Biochemist: Which surface does this minibinder cover on large ribosomal subunit protein uL13 from Thermoprotei?

The target sequence is: MKRVVVIDATNQIVGRMASHIAKMLLEGWEVNVINAEKAVLSGEPTRVVKGYQILLNVKTHTNPYRNKIKRPRTPIAIIKDAVKGMLPKHNTRGREALKRLKVYIGEPEYVPKENLMRFPDADALRLSGKYITVGEVARRMGWKGGEA

The starting binder, 70 residues long, is: GDEEDEDREDERRVMIVIVRMLIRQARRILRYLKRERRRHRGDRRLERIIRIYERILRFLQRELRALENQ

Co-folded model of the target and the binder:
Amino acid sequence: MKRVVVIDATNQIVGRMASHIAKMLLEGWEVNVINAEKAVLSGEPTRVVKGYQILLNVKTHTNPYRNKIKRPRTPIAIIKDAVKGMLPKHNTRGREALKRLKVYIGEPEYVPKENLMRFPDADALRLSGKYITVGEVARRMGWKGGEA
Amino acid sequence: GDEEDEDREDERRVMIVIVRMLIRQARRILRYLKRERRRHRGDRRLERIIRIYERILRFLQRELRALENQ
Repeated sequence: MKRVVVIDATNQIVGRMASHIAKMLLEGWEVNVINAEKAVLSGEPTRVVKGYQILLNVKTHTNPYRNKIKRPRTPIAIIKDAVKGMLPKHNTRGREALKRLKVYIGEPEYVPKENLMRFPDADALRLSGKYITVGEVARRMGWKGGEA
Repeated sequence: GDEEDEDREDERRVMIVIVRMLIRQARRILRYLKRERRRHRGDRRLERIIRIYERILRFLQRELRALENQ
């Protein structure tokens, strides 16, 4: 019995979406997340991301060593770690479940549009305040956009 | 109700993920900069950049503790 699904993360609240994904992974689903950069985080621009940007804005052009650090933070990592944090750590089930998760930037051609779904209770329309996309958070952390 | 509590907990967990990623990044940058400091003793720009990242790391660690204590 093959259980494969494609989750369109566009305008999906990361925490709620990740909770649902974790449950599906534990049930044996292979979960493919597309448009990971378009998922959203609730609230005003998070205090943490804003504080990080303010402190880092002490002149990026004056940091000649910045290019020597080549580990960009990506939306893929944000989504994967969010799901990982919702999986059990007490057995191999959680580790095996995480292996069934694939996360993508944009919409790769080889991911079929059939079996495409979204989680209604994760829809950004539930947010009464400002929100920020995972892509924008990643960009503020050094991601260059469009790259894994 | 219970749904709002679950949303707050889910948001907290995601914020912890983000803060931990930033801490790892700041630590990696600091390790690199401190290695470069050994090669460029007296470089005032390098010392200033190191202090900036140390301040960033302290800020992030305070935020992580606050999130974990909620």

Structural biologist: Its two helices cover a largely hydrophobic patch around target Val48, Tyr52, Leu55 and Met141, flanked by basic Arg16 and Arg126 and by a loop carrying Tyr65. All the structures and binding outcomes here are computed predictions, not measurements.

Biochemist: Each round is compared with the parent sequence, the best design so far. What does E6D do in the first helix?

Structural biologist: It is inferior by the score. Binder Glu6 forms a salt bridge with target Arg16. Aspartate keeps the charge but may lack the reach, though the variant cannot be placed reliably.

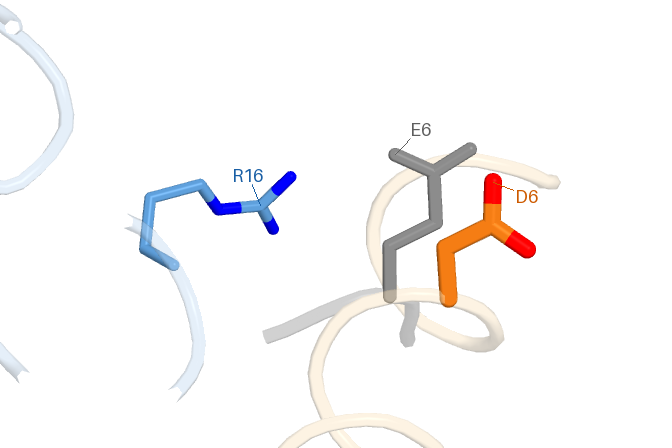
E6D beside target Arg16, with the old side chain gray, the new one orange and target residues blue. Throughout, dashed lines are the polar contacts of just the one model drawn; only those that persist from model to model count as bonds in the text.

Biochemist: And D10A with Q25K?

Structural biologist: The pair is predicted to destabilize the complex. Binder Asp10 pairs with target Arg16, while binder Gln25 hydrogen-bonds to target Tyr52 and the Met141 backbone. Disturbing either site could matter, and the new pose is uncertain.

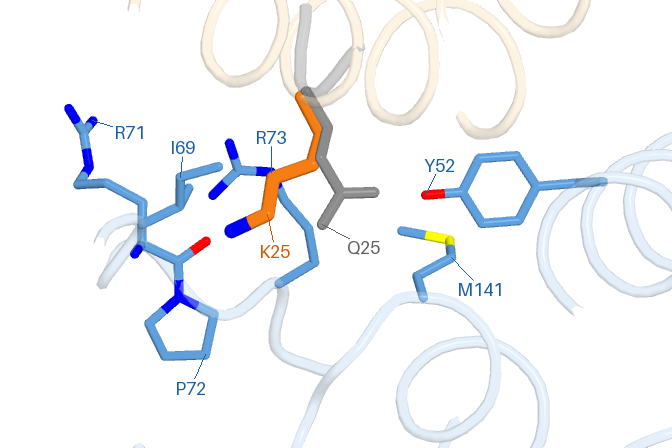
Q25K overlaid on the parent's pose, near target Tyr52, Arg73 and Met141.

Biochemist: What about L22R with D43Q?

Structural biologist: That is far inferior by the score. Binder Leu22 rests against target Tyr52 and Met141, whereas Asp43, in the binder's loop, only grazes target Tyr65. No dependable pose emerges, but a charge in the hydrophobic patch seems the likelier problem.

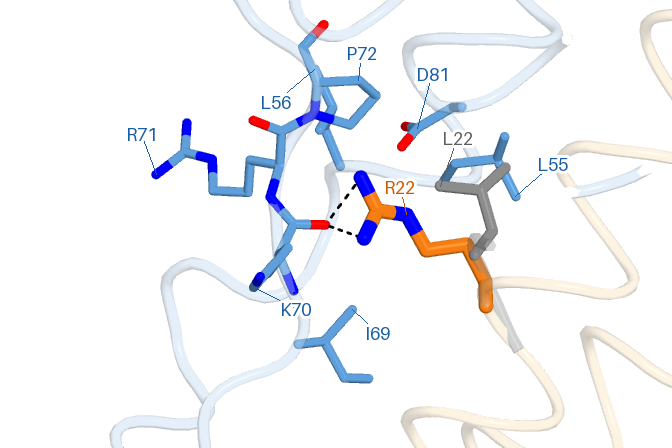
L22R with target residues including Leu55, Leu56 and Ile69.

Biochemist: How does E63W fare in the second helix?

Structural biologist: It is predicted to destabilize the complex. Binder Glu63 touches target Val48 and forms a salt bridge with Arg47. Tryptophan cannot keep that bridge, and where its ring settles is unclear.

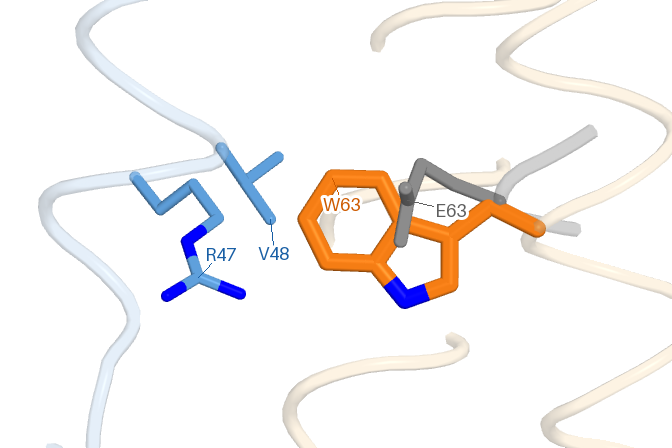
E63W beside target Arg47 and Val48.

Biochemist: What comes of R13K with I29Q?

Structural biologist: This variant is superior by the score and becomes the parent sequence. Binder Lys13 lies against target Met86, as the arginine does. Binder position 29 trades packing against target Ile69 for hydrogen bonds to Asn67, including its backbone. An amide may suit this loop, but neither swap is tested alone.

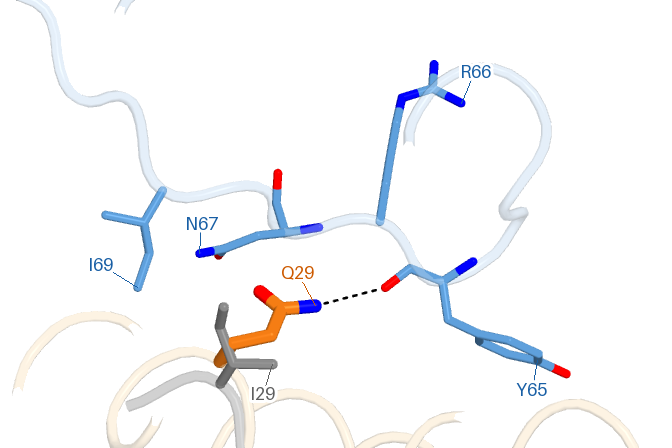
I29Q with target Tyr65, Arg66, Asn67 and Ile69.

Biochemist: And M15G, within the first helix?

Structural biologist: It is predicted to stabilize the complex and is carried forward. Binder Met15 contacts target Glu44, Pro45 and Val48, while glycine just brushes Pro45. Binder Val14 shifts from target Leu41 to Pro45, and binder Leu67 gains target Glu44. Glycine usually costs helix stability, so removing bulk may compensate by letting the helix seat better.

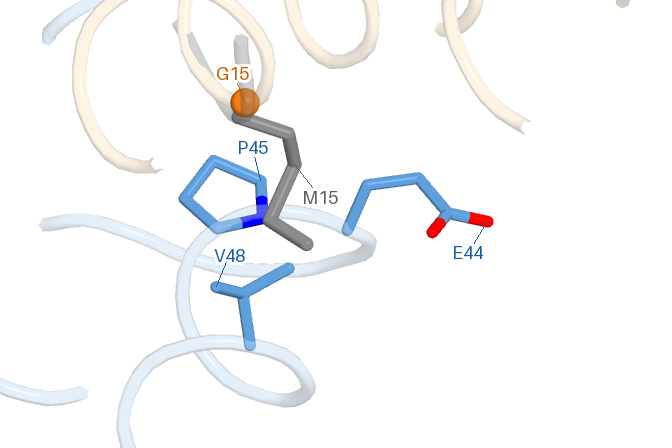
M15G facing target Glu44, Pro45 and Val48.

Biochemist: What happens with E11S and G15V?

Structural biologist: By the score, they are far inferior. Binder Glu11 hydrogen-bonds to target Ser42, which serine may not reach, and a branched valine at binder position 15 could crowd target Pro45. Without a trustworthy pose, both ideas remain guesses.

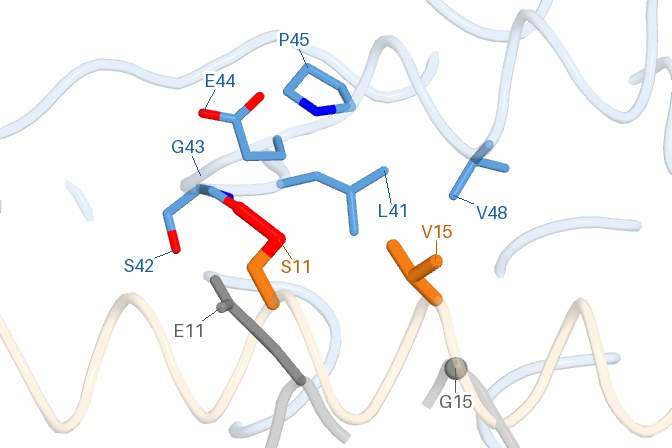
E11S and G15V near target Ser42, Pro45 and Val48.

Biochemist: How about D10Q with V14F?

Structural biologist: They are predicted to destabilize the complex greatly. Binder position 10 loses the charge that pairs with target Arg16. Binder Val14 nestles against the target's own Val14 and Pro45, where phenylalanine may be too large, although the new arrangement is unresolved.

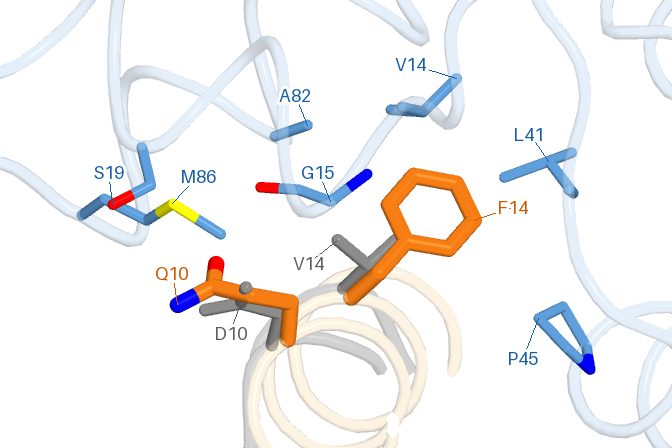
V14F and D10Q near target Val14, Gly15, Pro45 and Met86.

Biochemist: And Q29M with Y53I, one in each helix?

Structural biologist: The result is inferior by the score. In the parent sequence, binder Gln29 now hydrogen-bonds to the target's Lys68 backbone and touches Ile69; methionine keeps only the packing. Binder Tyr53 leans on target Leu56, which isoleucine hardly reaches. Either loss could contribute.

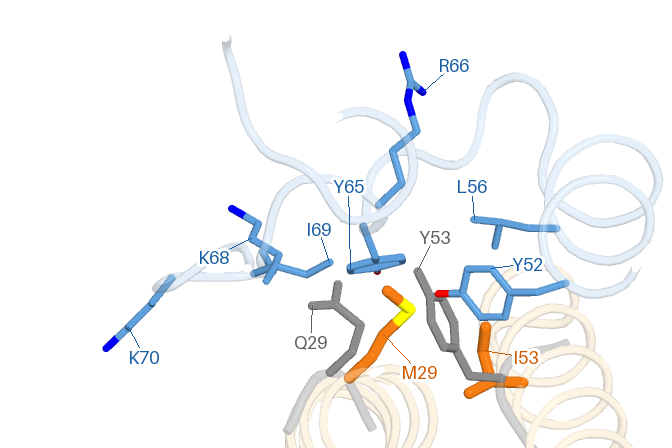
Q29M and Y53I with target Leu56, Lys68 and Ile69.

Biochemist: What does D10A do alongside A66R?

Structural biologist: Together they are predicted to stabilize the complex, and both enter the parent sequence. Binder Ala10 keeps contact with target Gly15 but gives up Met86 and the Arg16 bridge, while binder Glu3 gains a backbone hydrogen bond with Arg16. Binder position 66, previously without a steady partner, now forms a salt bridge with target Glu44, though binder Glu63 loses target Arg47. The new bridge may drive the gain, but A66R is never tested separately.

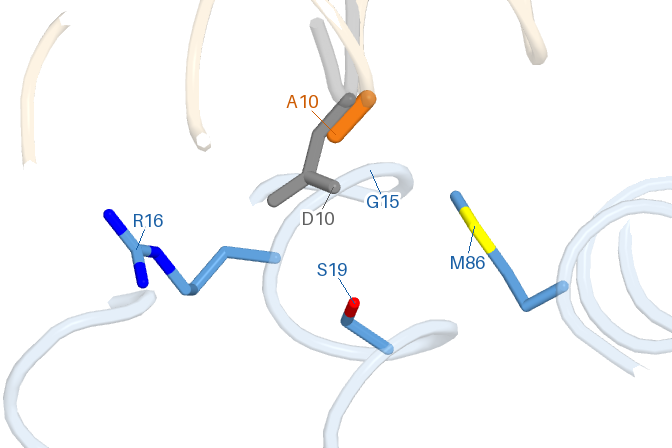
D10A near target Gly15, Arg16 and Met86.

Biochemist: What about E36Y with L67Y?

Structural biologist: That variant is far inferior by the score. Binder Tyr36 still meets target Tyr65, and binder Tyr67 keeps target Glu44, adding a hydrogen bond to its backbone and contact with Val48. Elsewhere, contacts come and go, with binder Arg45 losing its backbone hydrogen bond with target Asn63. These changes do not readily explain so large a drop.

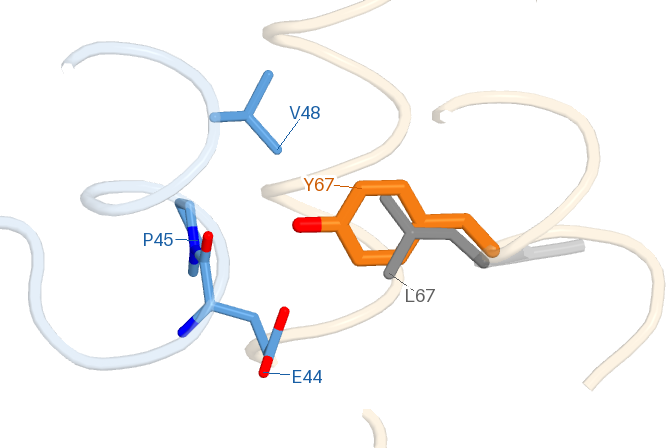
L67Y beside target Glu44, Pro45 and Val48.

Biochemist: And I52Y with L60A, both in the second helix?

Structural biologist: They are predicted to destabilize the complex severely, and the binder sits differently. Binder Ile52 rests on target Thr60, whereas tyrosine only skims Asn57 and Val58. Binder position 60 loses its light touch on target Val48. Perhaps the altered shapes no longer fit the original surface.

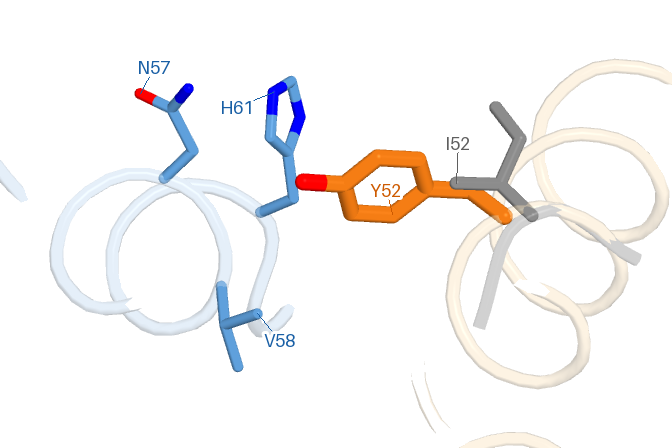
I52Y near target Asn57, Val58 and His61, with the old binder overlaid on the new pose.

Biochemist: How do Q25L and I56L fare?

Structural biologist: They are inferior by the score. Binder Leu25 still touches target Met141 but cannot make glutamine's hydrogen bonds. Binder position 56 retains target Tyr52 and Leu55 while losing Leu56. New contacts elsewhere apparently fail to compensate.

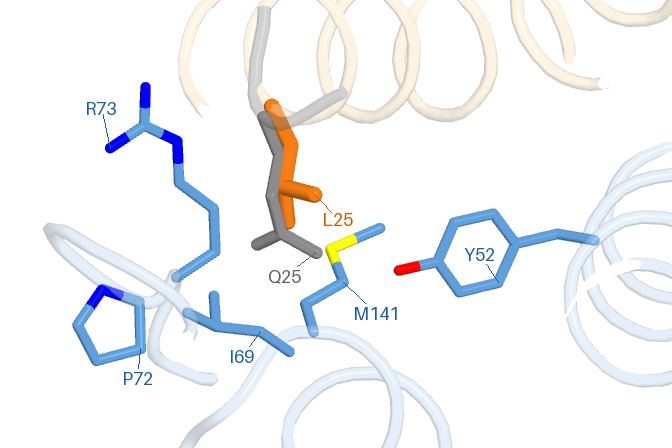
Q25L with target Tyr52, Ile69 and Met141.

Biochemist: What follows from L46G with F59V?

Structural biologist: These swaps are predicted to destabilize the complex. Binder Leu46 packs against target Tyr65, which glycine scarcely reaches. Binder Phe59 covers target Gly51 and Leu55, while valine keeps only Leu55. Less buried hydrophobic surface is a plausible cause.

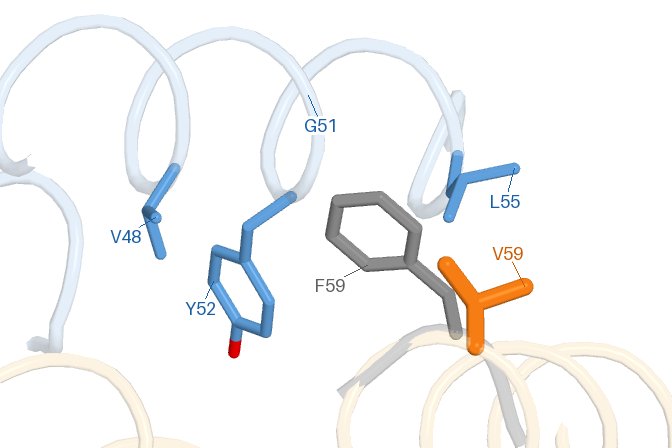
F59V near target Gly51, Tyr52 and Leu55.

Biochemist: And I52L with Y53I?

Structural biologist: By the score, the pair is inferior. Binder Leu52 keeps target Thr60 and adds Leu56, but binder Ile53 loses the tyrosine's hold on that same Leu56. Both rounds containing Y53I fall behind, suggesting that the ring's reach matters.

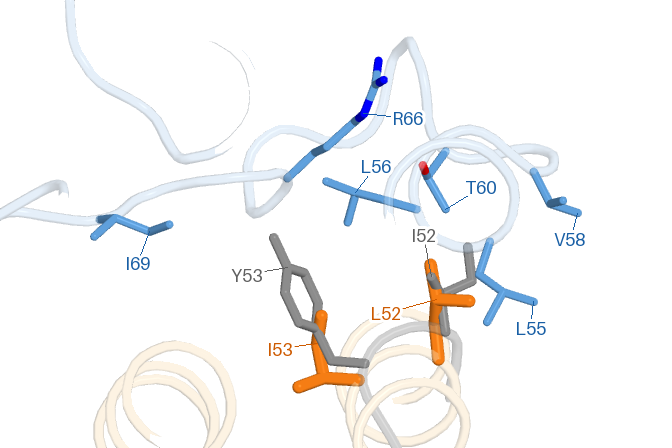
I52L and Y53I with target Leu55, Leu56 and Thr60.

Biochemist: What about E11R with V14Y?

Structural biologist: They are far inferior by the score, with no reliable placement. Binder Glu11 now only brushes target Ser42 through Pro45. Tyrosine at binder position 14 may overfill the space by target Val14 and Pro45, though the charge reversal could also contribute.

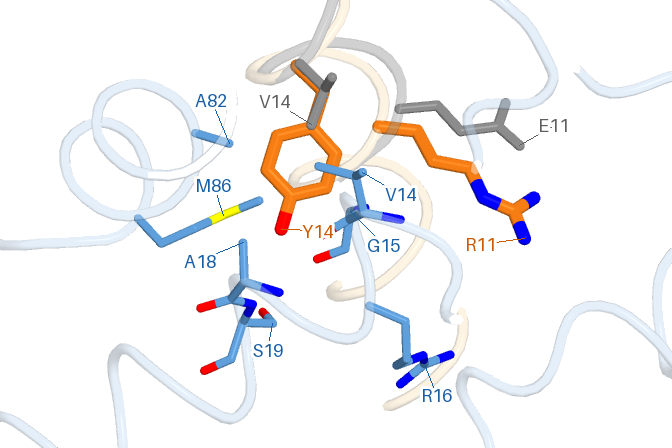
V14Y and E11R overlaid on the parent's pose, near target Val14, Arg16 and Met86.

Biochemist: How does L33M do with I56L?

Structural biologist: The combination is predicted to destabilize the complex. Binder Leu33 sits against target Tyr65, which methionine merely grazes. Binder position 56 keeps its partners this time, but binder Gln25 loses its hydrogen bond to target Tyr52, so part of the cost may be indirect.

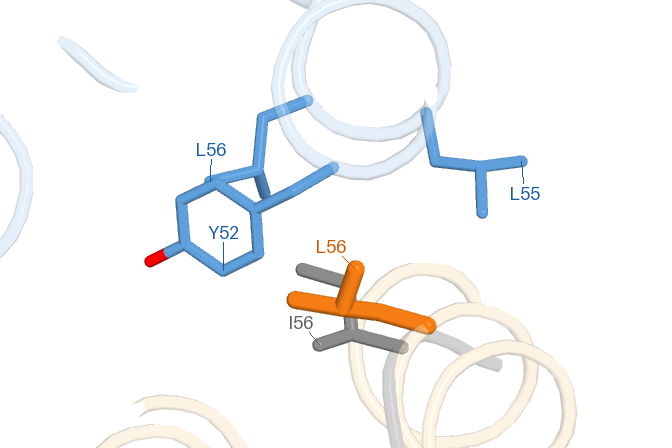
I56L beside target Tyr52, Leu55 and Leu56.

Biochemist: And D7W with L60V?

Structural biologist: That is inferior by the score. Binder Asp7 forms salt bridges with target Arg16 and Arg126; tryptophan instead lies against Arg16 and Asp121. Binder position 60 loses its faint contact with target Val48. The missing bridges seem the greater cost.

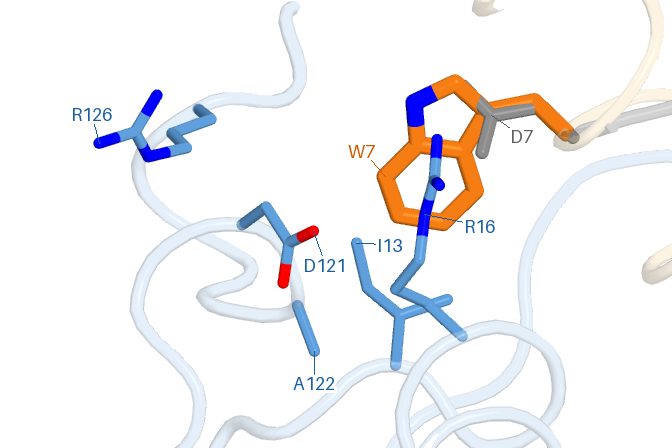
D7W near target Arg16, Asp121 and Arg126.

Biochemist: What do V14K and F59H do?

Structural biologist: They are predicted to destabilize the complex sharply. Binder Val14 faces target Val14 and Pro45, and binder Phe59 faces target Gly51 and Leu55. Charged or polar replacements probably suit these nonpolar sites poorly, though no firm pose confirms it.

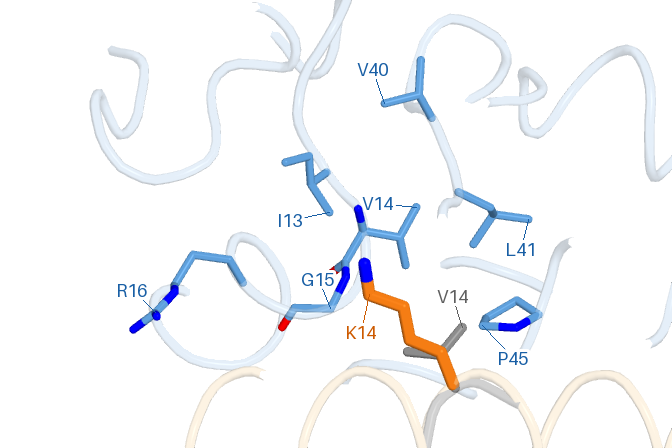
V14K overlaid on the parent's pose, near target Val14, Leu41 and Pro45.

Biochemist: Which design comes out best overall?

Structural biologist: The one carrying D10A, R13K, M15G, I29Q and A66R. It is far superior to the start by the score, and its interface is predicted with confidence.

Its sequence is: GDEEDEDREAERKVGIVIVRMLIRQARRQLRYLKRERRRHRGDRRLERIIRIYERILRFLQRELRRLENQ

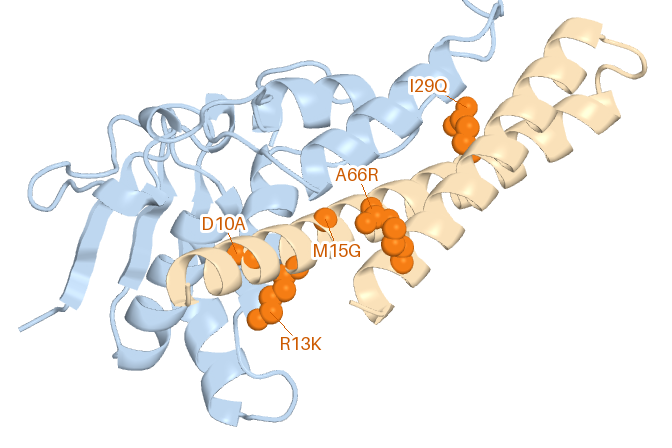
The whole final complex, with the target pale blue, the binder pale orange and side chains that differ from the start as orange spheres.

Biochemist: So what does this target want from a binder?

Structural biologist: Most swaps come in pairs, so individual preferences are largely inferred. On the binder's first helix, the predictions favor acidic Glu6 and Asp7 facing the target's arginines, compact Val14, and minimal bulk at position 15. Binder Met21 and Leu22 supply hydrophobic packing around target Met141, while the amides of binder Gln25 and Gln29 supply hydrogen bonds.

Further along, they favor binder Leu33 and Leu46 against target Tyr65, binder Tyr53, Ile56 and Phe59 over the target helix bearing Leu55, and binder Arg66 opposite target Glu44. They disfavor rings at binder position 14, charge at positions 14 and 22, loss of the amide at 25, and smaller side chains at 46, 53 and 59.